# Replacements in a minibinder against a bacterial DNA-deoxyinosine glycosylase

The target is a bacterial DNA-deoxyinosine glycosylase.

Target sequence: MIETPDFNLSFEPLIFQNTEILILGSLPGRKSIELNQYYGHSRNRIWSILSYLKEKETPINYNDKKVFLNSLKIGLWDVAKSAIRKGSLDSNIKDERPNNIDLLTKTNPSIRIIGFNGKKSEQMFHKFFKLNPNIKYVSLPSSSPANMAINFENICKKWSQLFL

Starting binder sequence: MSEEEEKEFERLIIEIIYSLQDIQQVLQLMFISLNNGNIGAYAEAFVEEIKELIEKIKEDIEKMKKIQ

Folding the sequences together gives this model.
């Protein structure tokens, strides 16, 4: 029996007219998919990190989060479109398919900085894409609740590279 | 049909599904550009992406026709 591929699709990009900074995760987390919201897990630190760095009130509801990102000229996407298993073989997780990030940056040339939210995002990006000389690439410790070993002060220090 | 031919047929089905999903994503990016008021500047880039994906689907269909 032929199994239909698992189409765990990432979200569409959250991009505004004058977005300058694109933050890339690897794939949405389970809670984000359940809520249909970027970084939906209540313990994800991205919102508090950005609020601290830009000295703004931390947004609570998702519409306010989108307005907040727009005001900071920040867009969101993920590197992987899906992690798909071919046929019946579980070992085919390696068939990750990338989002068309090259088309996004080509059609949104105001994007001048790409921040990798976590090591997995960065590793996946380099698997599929070459660096664009017009873009500054920044490695960021993951904002995920799974990465609580780095304290808030230190993760904010690392994330401040987005604004330098 | 041999086991090898069935696997190739399955691969082609999956590949076409992927190409259709990629077309859908190009359309999503087109709507973003439309909503941001800059579609005219990038229409050629979007159209070329779609044309390439359609050509890939056509090639996959031709391969499917050759499987016995």
């Amino acid at each position: 029996m032929i199994e239909t591929p698992d189409f765990n699709l990432s979200f569409e990009p959250l991009i505004f007219q004058n977005t300058e900074i694109l933050i890339l995760g690897s794939l949405p987390g389970r809670k984000s998919i359940e809520l249909n919201q970027y970084y939906g897990h209540s313990r994800n630190r991205i919102w508090s990190i950005l609020s601290y760095l830009k000295e703004k009130e931390t947004p609570i509801n998702y519409n306010d989060k989108k307005v907040f990102l727009n005001s900071l000229k920040i867009g969101l996407w993920d590197v992987a479109k899906s992690a798909i298993r071919k046929g019946s073989l579980d070992s085919n997780i390696k068939d990750e398919r990338p989002n068309n990030i090259d088309l996004l940056t080509k059609t949104n040339p105001s994007i001048r900085i790409i921040g990798f939210n976590g090591k997995k995002s960065e590793q996946m990006f380099h698997k599929f894409f070459k660096l664009n000389p017009n873009i500054k690439y920044v490695s960021l410790p993951s904002s995920s609740p799974a990465n609580m070993a780095i304290n808030f002060e230190n993760i904010c220090k690392k994330w401040s590279q987005l604004f330098l | 049909m041999s086991e090898e031919e069935e696997k190739e047929f399955e691969r082609l089905i999956i590949e076409i599904i992927y190409s259709l999903q990629d077309i859908q994503q190009v359309l999503q990016l087109m709507f973003i550009s439309l909503n941001n008021g800059n579609i005219g500047a990038y229409a050629e880039a979007f159209v070329e992406e779609i044309k390439e994906l359609i050509e890939k689907i056509k090639e996959d269909i031709e391969k499917m026709k050759k499987i016995q």

All structures and outcomes here are computed predictions, untested by experiment.

1. With Q to I at position 25, I to L at 32 and N to Y at 36, all in the binder's first helix, the predicted verdict is impaired binding. Y36 gains hydrogen bonds to the target backbone, but I25 cannot make glutamine's bonds to target N99 and N100, L32 loses target P13, and the binder shifts. The lost bonds may matter, though no replacement is isolated. The starting binder remains the working design.

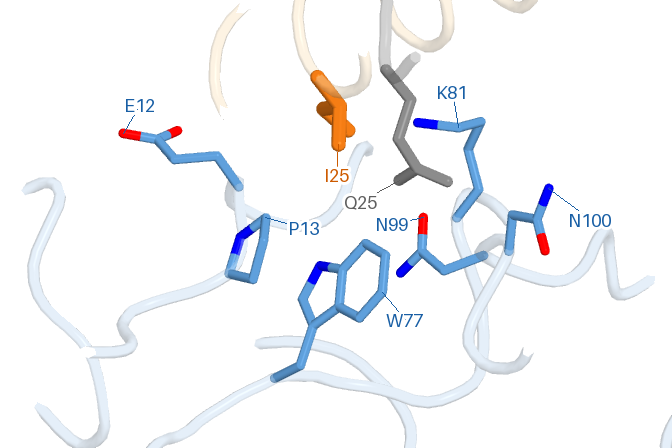
Q to I at position 25 near target W77, N99 and N100, with the old side chain gray, the new one orange and target residues blue. The close-ups each come from a single predicted structure, whose polar contacts are dashed; the description keeps to bonds found in a majority of the models.

2. After Q to A at position 25, V to Y at 26 and E to S at 49, the modelled interface is far less stable. Originally, binder Q25 and E49 both hydrogen-bond to target N100, while V26 rests on target L103. The mutant cannot be placed reliably, so its contacts are unknown.

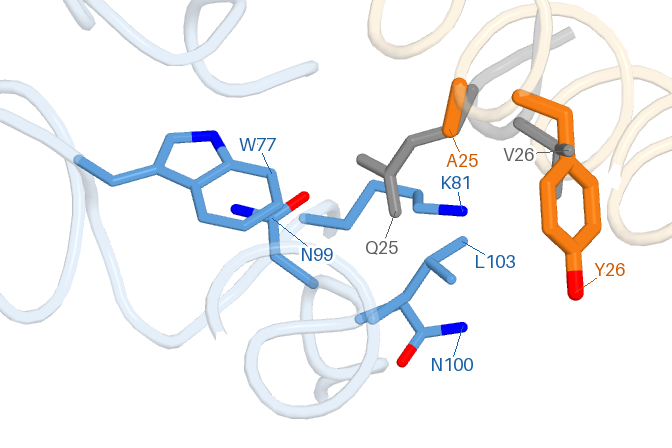
Q to A at position 25 and V to Y at 26, with target N99, N100 and L103.

3. With F to Q at position 46, in the second helix, predicted engagement fades. Glutamine still touches target L103 and T107, but binder E49 loses its contact with L103. A polar amide probably covers this largely nonpolar patch less well than an aromatic ring.

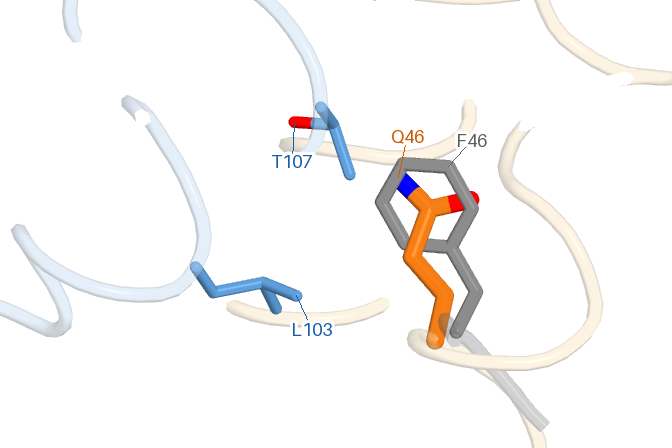
F to Q at position 46, with target L103 and T107.

4. Carrying I to L at position 14, L to F at 29 and A to I at 45, the mutant is predicted to bind much like the working design. L14 keeps target P5, F29 adds target W77 and N100, and I45 meets target K106. Binder Y18 and Q21 lose backbone hydrogen bonds, perhaps offsetting these gains. The mutant is set aside.

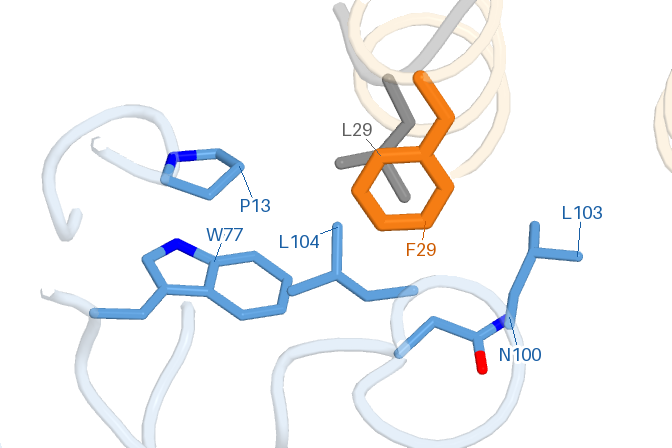
L to F at position 29, with target P13, W77, L103 and L104.

5. If N to T at position 36 and Y to F at 42 are introduced, the expected verdict is little change. Both retain their partners, with T36 adding target F16 and F42 adding target K106. The tyrosine hydroxyl seems dispensable, but neither replacement is kept.

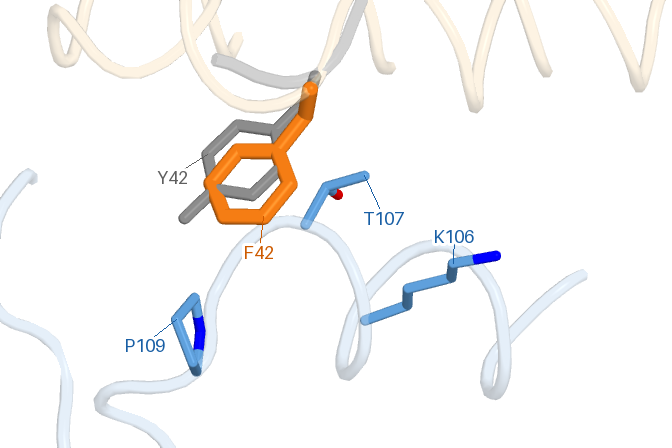
Y to F at position 42, with target K106, T107 and P109.

6. After Q to V at position 25, L to E at 29 and Y to E at 42, the computed interface is much less stable. No dependable bound arrangement emerges. Valine cannot supply Q25's side-chain hydrogen bonds, and a charge probably fits poorly where L29 nestles among target P13, L103 and L104.

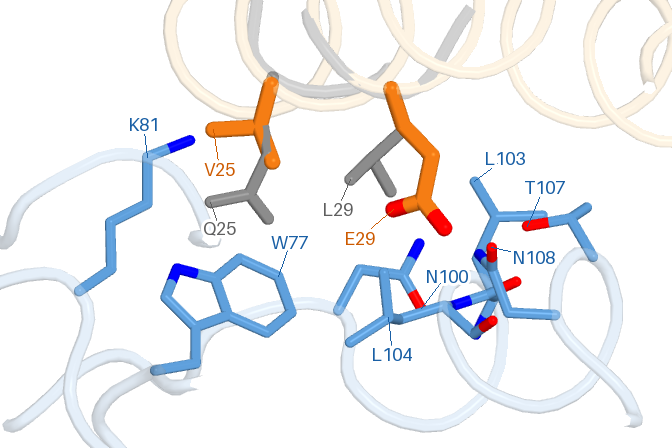
Q to V at position 25 and L to E at 29, overlaid on the earlier pose beside target W77, N100 and L103.

7. With E to R at position 10 and S to N at 33, predicted engagement intensifies. Binder position 10 touches target I2 either way. Whereas S33 only grazes target T107, the longer N33 hydrogen-bonds to its backbone and to target N108. Binder N36 also gains a bond to the backbone of target I15. These bonds may explain the gain, though neither replacement is tested alone. Both enter the working design.

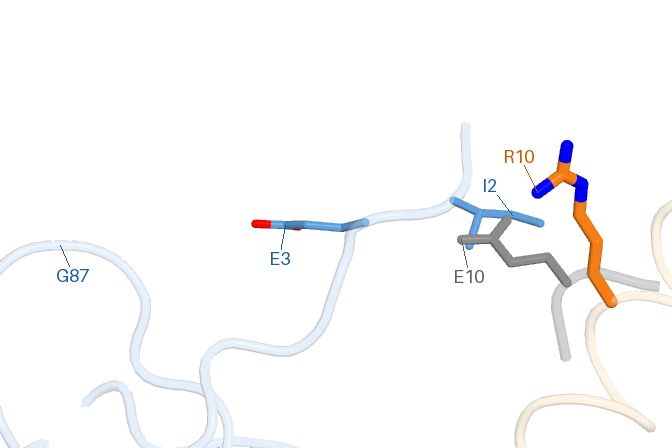
E to R at position 10, with target I2, E3 and G87.

8. Carrying Q to N at position 28, L to M at 29 and I to D at 32, the mutant is expected to bind far worse than the working design. N28 hydrogen-bonds to target E12 and M29 keeps nonpolar contacts, but D32 abandons target P13 and I15. Binder N33 and N36 each lose a hydrogen bond. Charge beside that hydrophobic patch is a plausible cause.

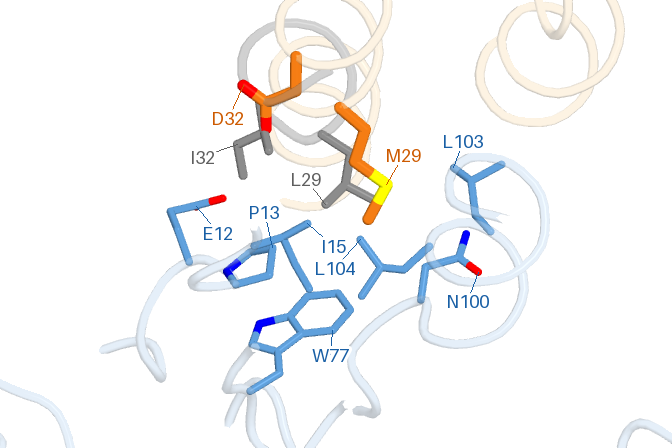
L to M at position 29 and I to D at 32, with target P13, I15, W77 and L103.

9. If Y to Q at position 18 and F to L at 46 are introduced, the predicted verdict is severe impairment. Q18 retains target R97 but loses target F7, while L46 still meets target L103 and T107. Binder N33 loses its bond to target T107. Either ring, or both, may provide packing that smaller side chains cannot.

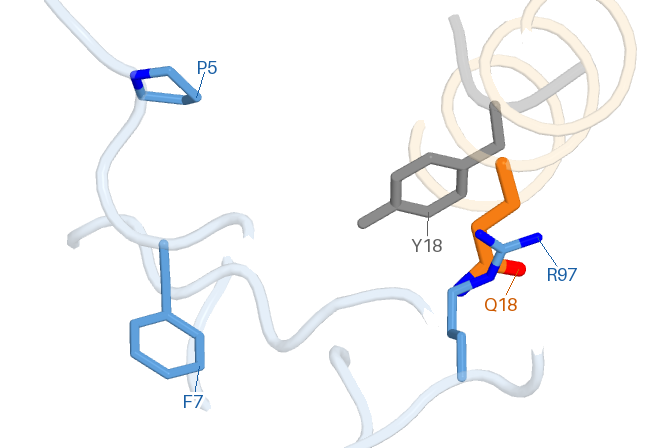
Y to Q at position 18, with target P5, F7 and R97.

10. After I to Y at position 17, in the first helix, the modelled interface is more stable. I17 has no consistent partner in the working design, and tyrosine only brushes target T4, while binder I13 gains contact with target I2. These contacts hardly explain the improvement. Y17 is carried forward.

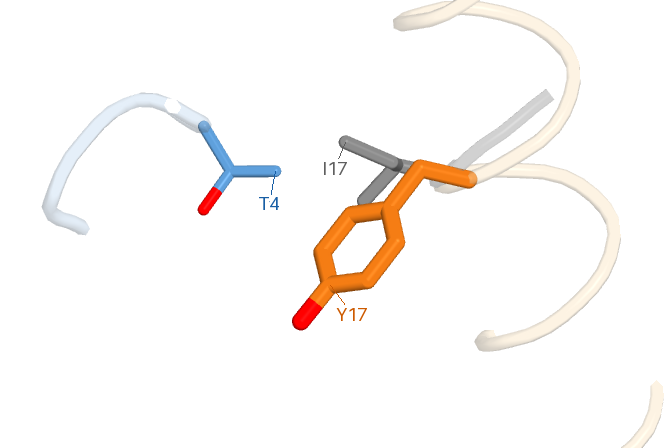
I to Y at position 17, with target T4.

11. With N to L at position 36, predicted engagement remains about steady. Leucine gives up the hydrogen bond to the backbone of target I15 but lies against I15, F16 and Q17. Packing apparently compensates for the bond. The working design keeps N36.

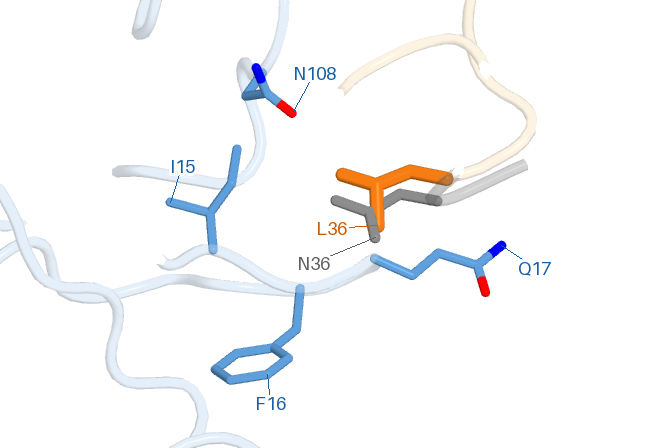
N to L at position 36, with target I15, F16 and Q17.

12. Carrying V to D at position 26, the mutant is predicted to bind far worse than the working design. Aspartate still touches target L103 and adds a hydrogen bond to target N100, and other bonds form elsewhere. Stripping water from a carboxylate beside leucine probably costs more than these bonds repay.

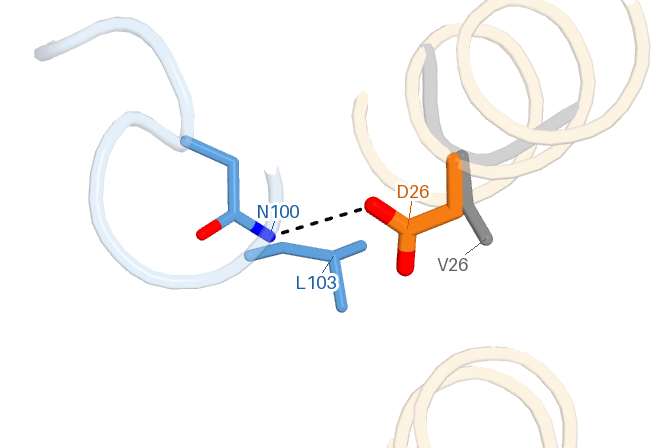
V to D at position 26, with target N100 and L103.

13. If I to V at position 32 and N to H at 36 are introduced, the computed verdict is essentially unchanged binding. The shorter V32 keeps target I15 but loses target P13, and binder N33 loses its bond to target N108. Hydrogen bonds between H36 and target Q17 may compensate. Neither replacement is adopted.

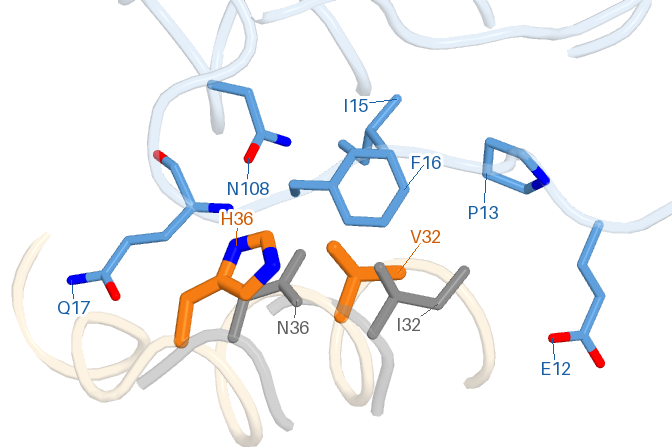
I to V at position 32 and N to H at 36, with target P13, I15, F16 and Q17.

14. After V to P at position 26, L to K at 29 and N to T at 38, the predicted interface is far less stable, with no trustworthy placement of the binder. N38 has no regular partner to lose, whereas V26 and L29 both cover target L103. Proline may distort the first helix, and lysine would bring charge into nonpolar surroundings.

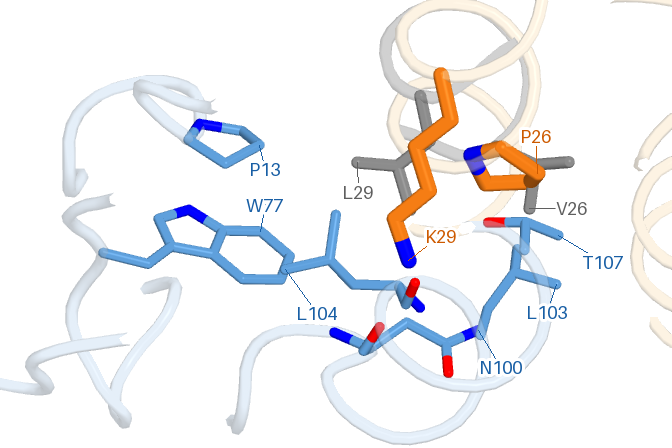
V to P at position 26 and L to K at 29, overlaid on the earlier pose beside target P13, W77 and L103.

15. With R to K at position 10 and L to I at 29, engagement is expected to hold roughly steady. K10 loses a marginal contact with target I2, and I29 keeps target L103 while losing P13 and W77. An added bond from binder N33 to target T107 may offset this. The working design is unchanged.

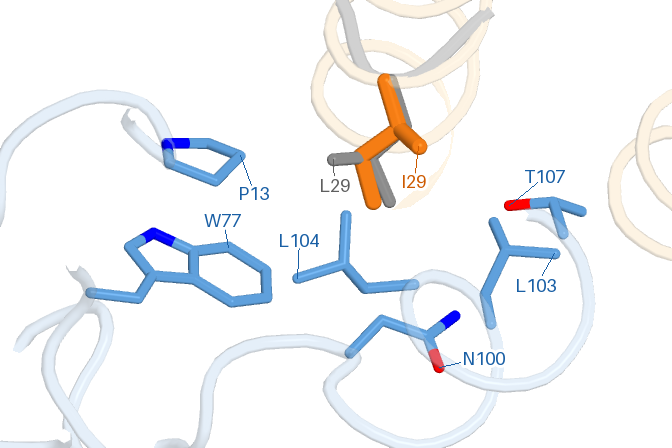
L to I at position 29, with target P13, W77 and L103.

16. Carrying Y to A at position 42, A to I at 45 and M to I at 64, all in the second helix, the mutant is predicted to bind better than the working design. A42 keeps target T107 but releases P109, I45 spans target K106 and T107, and position 64 still makes no lasting contact. Binder N38 now hydrogen-bonds to the backbone of target Q17. Moving bulk along the helix may improve the fit, though individual contributions are unresolved. All three are kept.

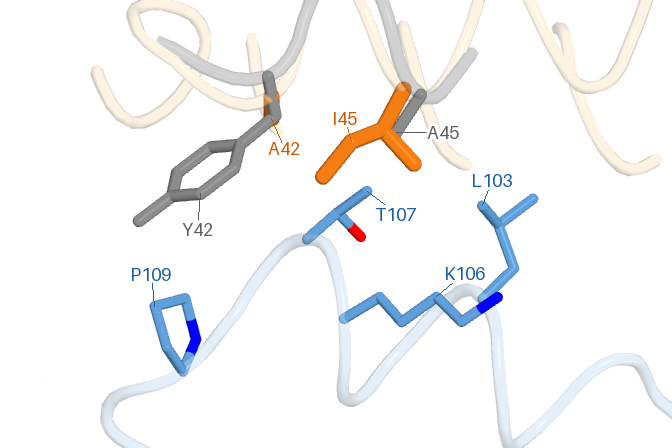
Y to A at position 42 and A to I at 45, with target K106, T107 and P109.

The best design overall combines R10, Y17, N33, A42, I45 and I64, and is predicted to bind far better than the start.

Final binder sequence: MSEEEEKEFRRLIIEIYYSLQDIQQVLQLMFINLNNGNIGAAAEIFVEEIKELIEKIKEDIEKIKKIQ

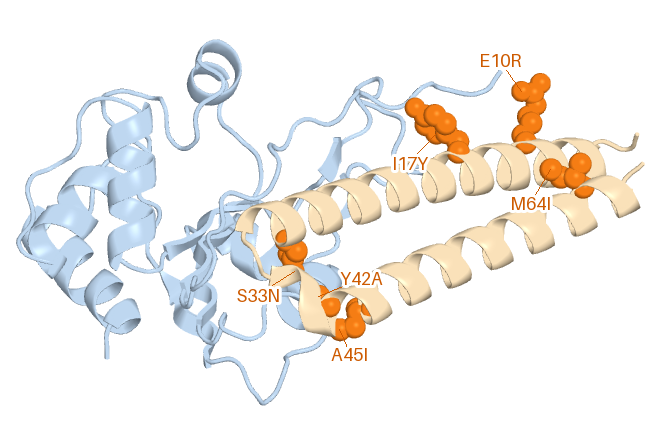
The final complex, with the target pale blue, the binder pale orange and side chains that differ from the start as orange spheres.

The predictions favor a hydrophobic center: binder V26, L29 and F46 around target L103, with I32 against target P13 and I15. In combined mutants, position 29 tolerates phenylalanine or isoleucine, and 32 tolerates valine. Polar side chains surround this center: Q25 bonds to target N99 and N100, N33 to target T107 and N108, and the untested Q21 and D22 to target K81 and R97. Position 36 accepts varied chemistry.

The predictions also favor tyrosine at binder position 17 and, on evidence from combined replacements only, tyrosine at 18 and a small residue at 42 paired with isoleucine at 45. They argue most directly against aspartate at 26 and glutamine at 46. Less directly, they discourage charge at 29 or 32, proline at 26, and removing the amide at 25.